The target is the cell wall hydrolase SleB domain-containing protein from Caudoviricetes, and the binder is a minibinder of 63 residues.

Target sequence: MFVEAILWLSLNVHHESRGEPFECQVAVAEVTMRRVDSSYYPSTVKDVVLQPKQFSWTIGKENPADHSIITFTDALAALEGYSNYLSGNTITSTELHYARKEVDNYWTRKMHKTYACGNHQFYDNGGRP

Starting binder sequence: NNFARLFEKLSAMVKEGKSDEEILEAAEELVEEMLEEDEDISEEERRAMRAFVRFFKRVFRKA

Computed backbone of the complex, before any changes:
């Protein structure tokens, strides 16, 4: 359902990109939607966001749906990212991954660096997860 | 605050199994009620709440 998707997208934007520029918040929303659209990931925003080991803010939470923390900016970025993804007029292109710029590990070395904003680096893996 | 109240009510309607159209129409009504109840609300927040619901509904029509 659309409303439920926006609620979960807003939560993920909040936790993954608080304190980042608005365009970065939109980019996080776009990557989340790209995962939903990909056969490599679950087909709902809720299940993508709650996918084990994908978003650390969900760890240990039985019911992470605390909508009282969602700010106006989170919700705007979620709606804009969702709208961008529907139209194909996206800030990001094929990226399914991002990390903070200082993160250096196995997959950040192997994947291709692409879009960057604020403290986030986005990565492409040839359309693969 | 008013925005957090709005999102809590949206979440409740999702759990009740209401349709997206039902929820978004109710959201428009809820915002007007909140704006009427809160006499201390700034003009900026008032405009933002209304603009948000309009944008939310516009994106739904594209979905």
């Amino acid at each position: 359902m659309f409303v439920e998707a926006i609620l979960w997208l807003s939560l993920n934007v909040h936790h993954e990109s608080r304190g980042e520029p608005f365009e970065c918040q939109v980019a996080v929303a776009e990557v989340t939607m790209r995962r939903v659209d990909s056969s490599y990931y679950p087909s709902t925003v809720k299940d993508v966001v709650l996918q084990p080991k994908q978003f650390s803010w969900t760890i240990g939470k039985e019911n992470p749906a605390d909508h009282s923390i969602i700010t106006f900016t989170d919700a705007l970025a979620a709606l804009e990212g969702y709208s961008n993804y529907l139209s194909g007029n996206t800030i990001t292109s094929t990226e399914l991954h991002y990390a903070r710029k200082e993160v250096d590990n196995y997959w950040t070395r192997k994947m291709h660096k692409t879009y960057a904003c604020g403290n986030h680096q986005f990565y492409d893996n040839g359309g693969r997860p | 605050n008013n925005f957090a109240r709005l999102f809590e009510k949206l979440s409740a309607m999702v759990k009740e199994g209401k349709s997206d159209e039902e929820i978004l129409e109710a959201a428009e009504e809820l915002v007007e009620e909140m704006l009427e109840e809160d006499e201390d609300i700034s003009e900026e927040e008032r405009r933002a709440m209304r603009a948000f619901v309009r944008f939310f509904k516009r994106v739904f029509r594209k979905a």

Every structure, contact and effect on binding described here is computed by a structure prediction model; these are reasonable guesses, not measurements.

Is F55M deleterious to binding of the target, compared with the starting design, which is the first incumbent? Yes, it is predicted to be deleterious. Phe55 sits on the binder's helix 3 and touches the target's Leu76, Leu79 and Glu80. Met55 keeps Leu79 and Glu80 but loses Leu76, which may account for some of the drop. The starting design remains the incumbent.

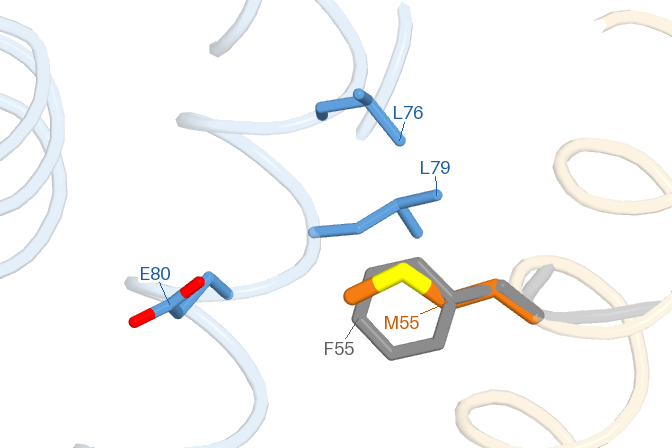
F55M, with the old side chain in gray, the new one in orange and the target's Leu76, Leu79 and Glu80 in blue. In every panel, a dashed line is a polar contact in that particular model; a bond that most other predictions lack is treated as absent in the text.

Does the L10F/F55Y/F56W/A63W variant still hold onto the target as well as before? No, it is predicted to hold on much less well. Yet the contacts look healthy: Phe10 adds the target's Val3 to Leu7, Tyr55 loses only Glu80, Trp56 keeps all of Phe56's partners, and Trp63 reaches Leu86 and Ser87. The binder's Ser11 does lose its packing against His67. These contacts don't explain so large a fall, and the four mutations can't be separated. The incumbent is unchanged.

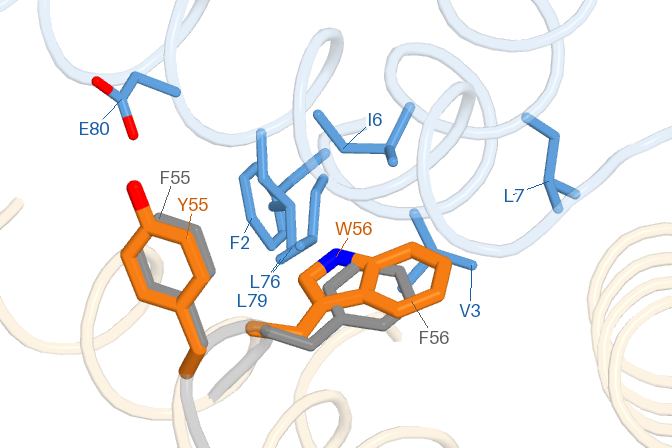
F56W and F55Y, near the target's Phe2, Val3, Ile6, Leu7, Leu76, Leu79 and Glu80.

Predict the consequence of F60L for target engagement. Probably much weaker engagement. Phe60, late in helix 3, rests against the target's Phe2. Leu60 still does, but Leu24 on helix 2 loses its own contact with Phe2. Leucine is smaller and has no aromatic ring, so it is plausibly a poorer partner for Phe2. The mutation is dropped.

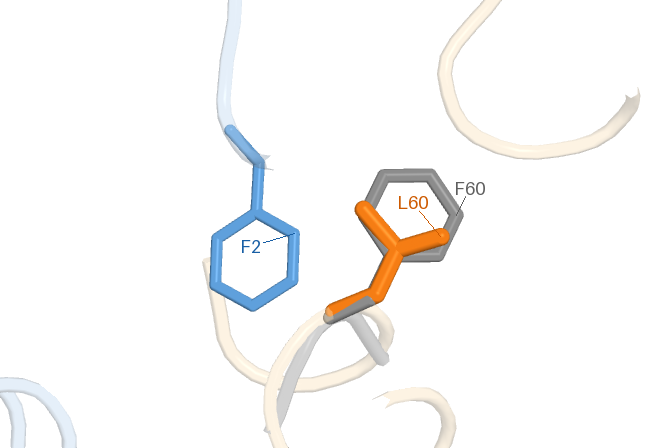
F60L, beside the target's Phe2.

Is S11H deleterious to binding of the target? Yes, the model expects it to be deleterious. Ser11, on helix 1, hydrogen-bonds to the target's His67 and packs against it. His11 keeps the packing without the hydrogen bond, and the binder's Phe3 loses Ile70. Histidine is much larger than serine, so crowding is a possible cause. The starting design is still the one to beat.

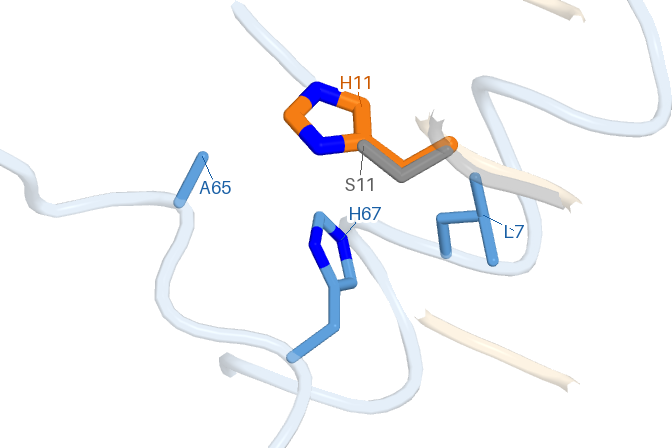
S11H, with the target's Leu7, Ala65 and His67.

Does the S11G variant still hold onto the target as well as before? Yes, and even better, according to the prediction. This is surprising on contacts alone: Gly11 only grazes the target's Leu7 and His67, the hydrogen bond is gone, and Phe3 loses Ile70 and Ala75. The listed contacts don't explain the gain; having less bulk near His67 may help. S11G is carried forward, and this variant becomes the incumbent.

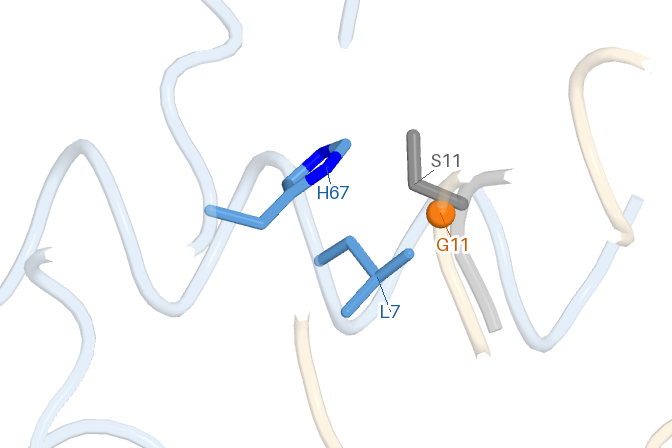
S11G, with the target's Leu7 and His67.

Predict the consequence of D20K for target engagement. Probably weaker engagement. Asp20, on helix 2, touches the target's Met1, Phe2 and Val3, and its side chain hydrogen-bonds to the backbone of Phe2 and Val3. Lys20 has no lasting contact with the target. The binder's pose shifts: Asn1 gains hydrogen bonds to the backbone of Ser68 and Ile70, while Phe7 loses Ile70 and Ala75. Lysine is longer and oppositely charged, so it probably can't take over aspartate's role. The S11G variant stays the incumbent.

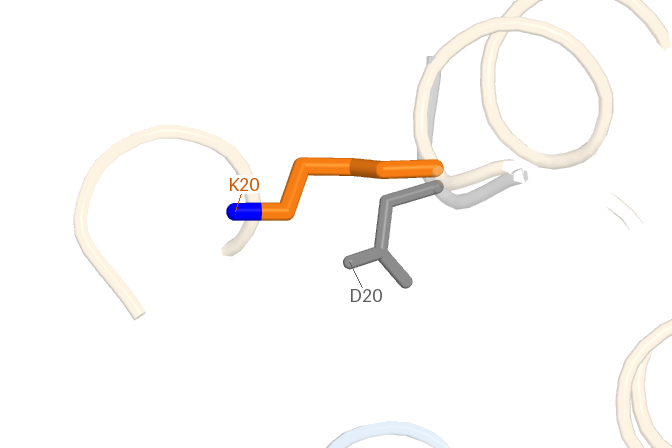
D20K, with the old binder laid onto the new pose; no target residue is close enough to be drawn.

Is F7D/D20Y/I23L/F52Y deleterious to binding of the target? Yes, strongly deleterious by the model's estimate. In the incumbent, Phe7 touches the target's His67, Ile70 and Ala75, Asp20 holds the Met1 to Val3 stretch, Ile23 meets Val3, and Phe52 covers Phe72, Ala75 and Leu79. For the variant, the model can't place the binder reliably, so there are no new contacts to interpret. Putting a charge where Phe7 met largely greasy residues may contribute, but the mutations are not tested separately. None is kept.

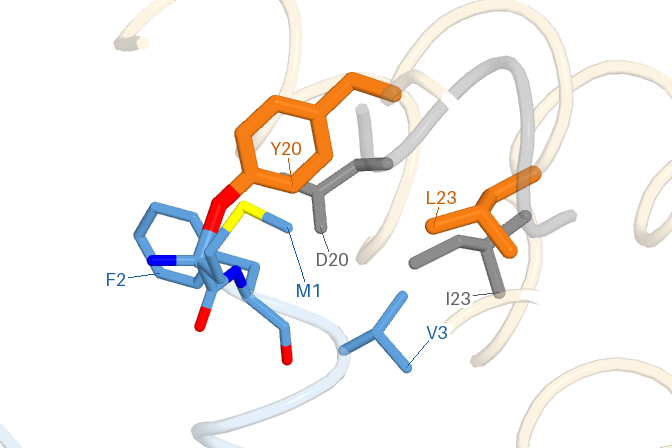
D20Y and I23L, with the target's Met1, Phe2 and Val3.

Does the G11N/D20I/F55A/F60L variant still hold onto the target as well as before? No, it is predicted to hold on far less well. Ile20 loses every steady contact that Asp20 had, Ala55 keeps only the target's Leu79, Leu60 still meets Phe2, and Asn11 just grazes Val3. The pose shifts too, costing Phe7 its contacts with Ile70 and Ala75. Isoleucine can't hydrogen-bond through its side chain as aspartate does, which may matter here, though the blame can't be divided among the four. The incumbent holds.

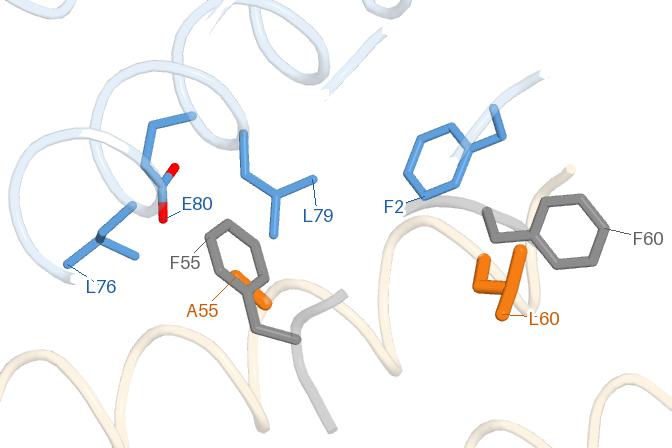
F55A and F60L, with the target's Phe2, Leu76, Leu79 and Glu80.

Predict the consequence of F3T/E8R/D20Y/F55L for target engagement. Probably much weaker engagement. Thr3, on helix 1, does well on paper: its side chain hydrogen-bonds to the backbone of the target's Ile70 and Phe72. Elsewhere, Arg8 gives up Glu8's contact with Ser68, Tyr20 keeps only Met1, and Leu55 loses Leu76. The pose shifts, and Leu10 loses Leu7. The new hydrogen bonds apparently don't make up for the other changes, whichever of them matters most. The variant is set aside.

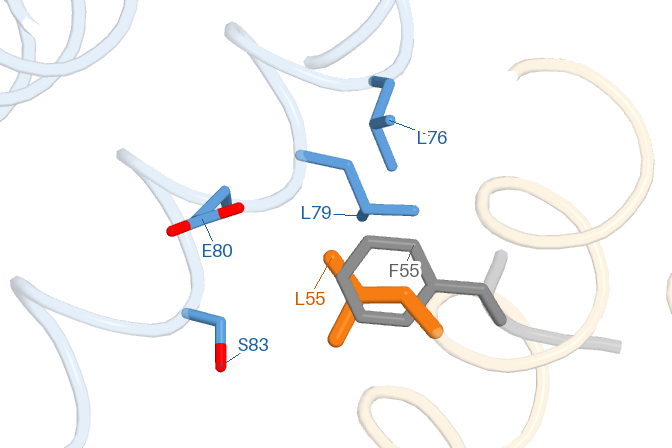
F55L, with the target's Leu76, Leu79, Glu80 and Ser83.

Is E8L/V14R/D20E/A63I deleterious to binding of the target? Yes, the prediction is that it is severely deleterious. Leu8 loses the target's Ser68, Arg14 swaps Glu4 for Met1 while keeping Val3, and Ile63 still touches Phe2. Glu20 has the same charge as Asp20 but loses all its steady contacts. Its extra length may be a poor fit, though the other three mutations could be equally to blame. The S11G variant remains the incumbent.

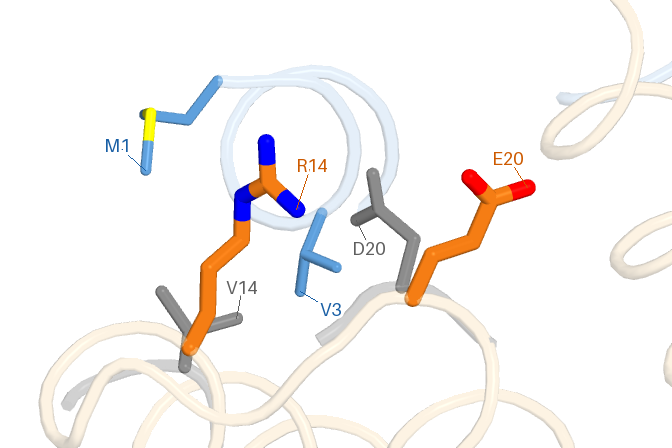
V14R and D20E, with the old binder laid onto the new pose and the target's Met1 and Val3.

Does the L10D/F52Q/F56H/F60M variant still hold onto the target as well as before? No, it is expected to hold on far less well. The original side chains form a greasy run: Leu10 on the target's Leu7, Phe52 on Phe72, Ala75 and Leu79, Phe56 on Phe2, Val3, Ile6 and Leu79, and Phe60 on Phe2. With the variant, the model has no dependable placement for the binder. Adding charged and polar groups to such a surface is a likely problem, but no single mutation can be singled out. Nothing carries over.

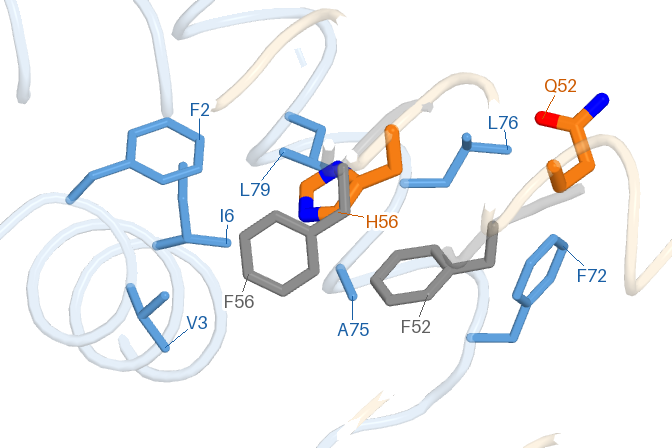
F56H and F52Q, with the variant laid onto the earlier design's pose and the target's Phe2, Val3, Ile6, Phe72, Ala75, Leu76 and Leu79.

Predict the consequence of K62A for target engagement. Probably no change in engagement. Lys62, near the end of helix 3, only brushes the target's Leu86, and Ala62 does the same. Ala63 loses its contact with Phe2, at no visible cost. The lysine side chain seems to contribute little here. The incumbent keeps Lys62.

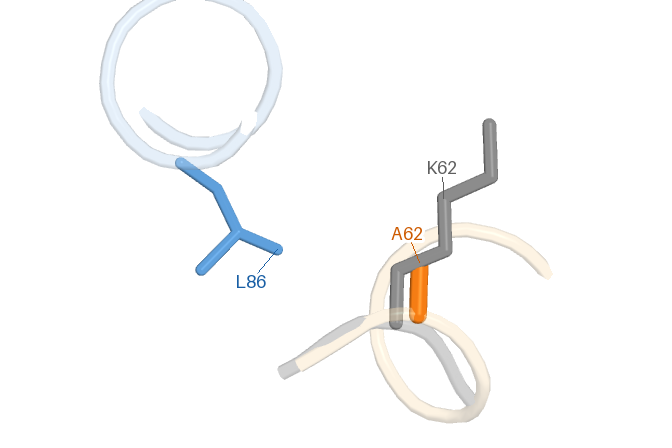
K62A, with the target's Leu86.

Is F3A/F60H/K62Q/A63Q deleterious to binding of the target? No; it is predicted to be advantageous. Ala3 keeps the target's Phe72 and adds Thr71, and His60, still aromatic, stays on Phe2. Gln62 hydrogen-bonds to both the side chain and the backbone of Ser83, and Gln63 hydrogen-bonds to Tyr82. The new polar contacts may help, but the four mutations arrive together and none earns the credit alone. All four are carried forward, and this variant is the new incumbent.

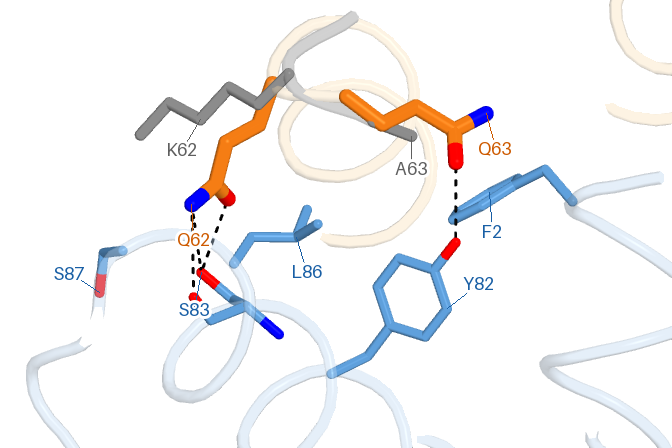
A63Q and K62Q, with the target's Phe2, Tyr82, Ser83, Leu86 and Ser87.

Does the F7V variant still hold onto the target as well as before? No, it is predicted to hold on far less well. In this incumbent, Phe7 on helix 1 touches the target's His67, Ile70, Phe72 and Ala75. Val7 keeps only His67 and Ile70. Valine is smaller, so it probably fills this greasy patch less completely. Phe7 stays.

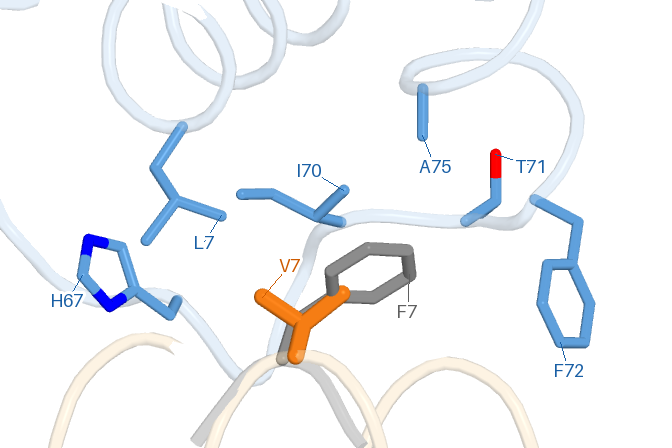
F7V, with the target's Leu7, His67, Ile70, Thr71, Phe72 and Ala75.

Predict the consequence of F55A for target engagement. Probably no change in engagement. Phe55 now touches the target's Leu79, Glu80 and Ser83, while Ala55 keeps only Leu79. The binder's Ala51 picks up Leu76, which may offset part of the loss. The incumbent retains Phe55.

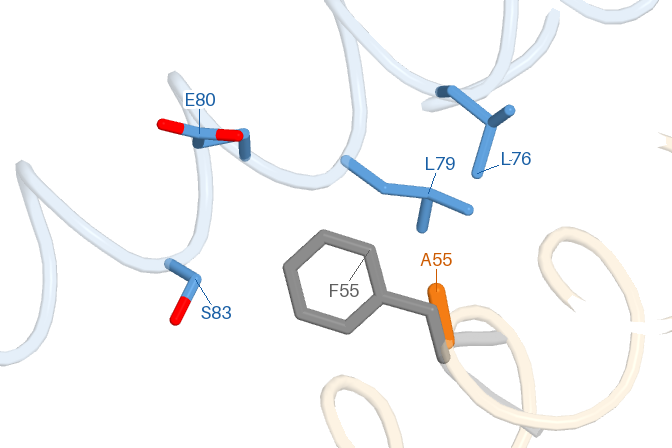
F55A, with the target's Leu76, Leu79, Glu80 and Ser83.

Is L6T deleterious to binding of the target? No, it is neutral by prediction. Leu6, on helix 1, touches the target's Phe72, and so does Thr6, despite being more polar. Ala51 again gains Leu76. With the main contact preserved, a flat result is unsurprising. Leu6 remains in the incumbent.

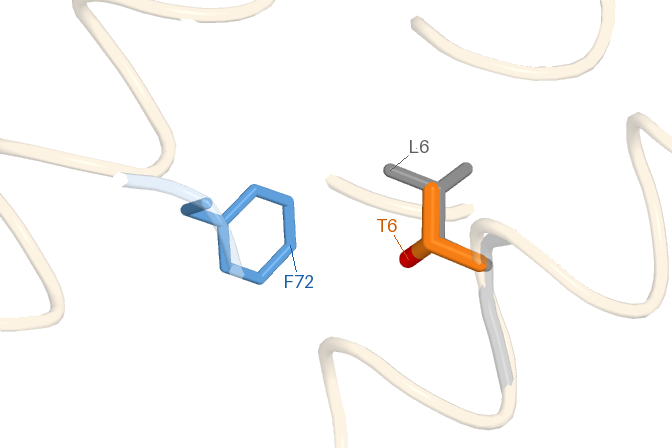
L6T, with the target's Phe72.

Does the E8Q variant still hold onto the target as well as before? Yes, just as well, the model suggests. Glu8, on helix 1, packs against the target's Ser68 but lies close to Asp66, which has the same negative charge. Gln8 removes that clash of charges and keeps Ser68, yet nothing is gained, so the repulsion is probably minor. Glu8 is kept.

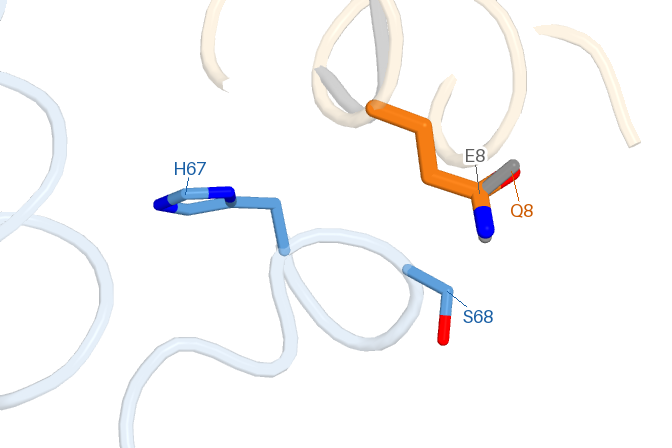
E8Q, with the target's His67 and Ser68.

Predict the consequence of F56I for target engagement. Probably no change in engagement. Phe56, on helix 3, touches the target's Phe2, Val3, Ile6 and Leu79. Ile56 keeps Phe2 and Leu79. Meanwhile Leu24 gains Val3 and Ala48 gains Phe72, which may compensate. The incumbent stands.

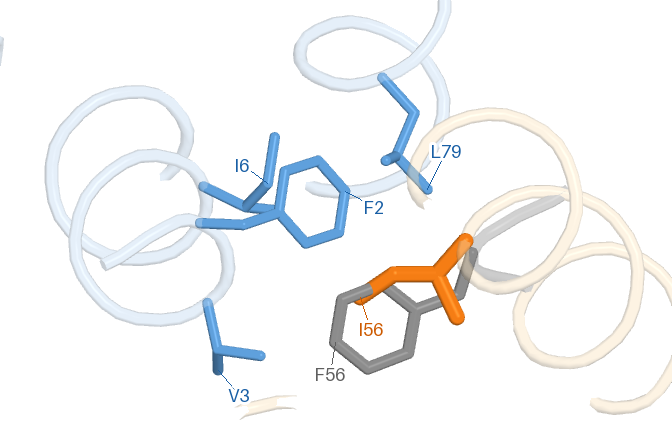
F56I, with the target's Phe2, Val3, Ile6 and Leu79.

The best design overall is therefore the F3A/F60H/K62Q/A63Q variant, built on S11G. It is predicted to be far better than the starting design.

Final binder sequence: NNAARLFEKLGAMVKEGKSDEEILEAAEELVEEMLEEDEDISEEERRAMRAFVRFFKRVHRQQ

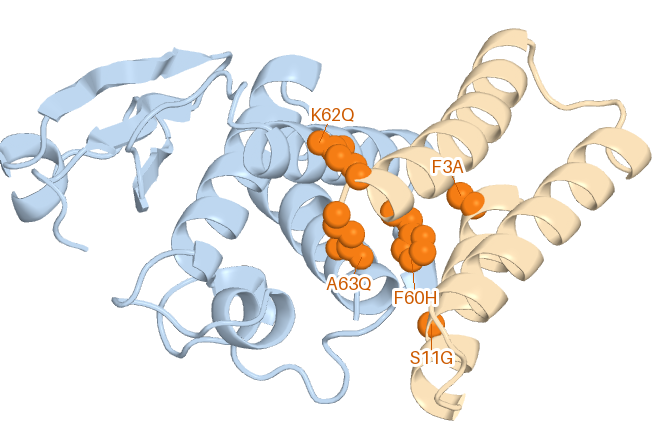
The whole final complex, with the target in pale blue, the binder in pale orange and the side chains that differ from the start as orange spheres.

What does this target want from a binder? The predictions favor a greasy helical face with a few well-placed polar groups. On helix 1, position 7 wants a large aromatic side chain against His67, Ile70, Phe72 and Ala75; valine alone costs a great deal. Position 11 favors something very small: glycine beats serine, and histidine is worse. On helix 2, keep Asp20 for the backbone of Phe2 and Val3. Lysine alone is worse there, and tyrosine, isoleucine and glutamate appear only in losing groups.

On helix 3, position 60 faces Phe2 and seems to want a ring: leucine alone does badly, while histidine belongs to a winning group. Glutamines at 62 and 63 suit Ser83 and Tyr82, though their separate worth is untested. Positions 6, 8 and 56 tolerate the single changes tried in the final design. Position 55 accepts alanine there, although methionine hurts the starting design. Avoid putting charged or polar groups in the greasy center around Leu10, Phe52 and Phe56, with the caution that those changes were only tried together.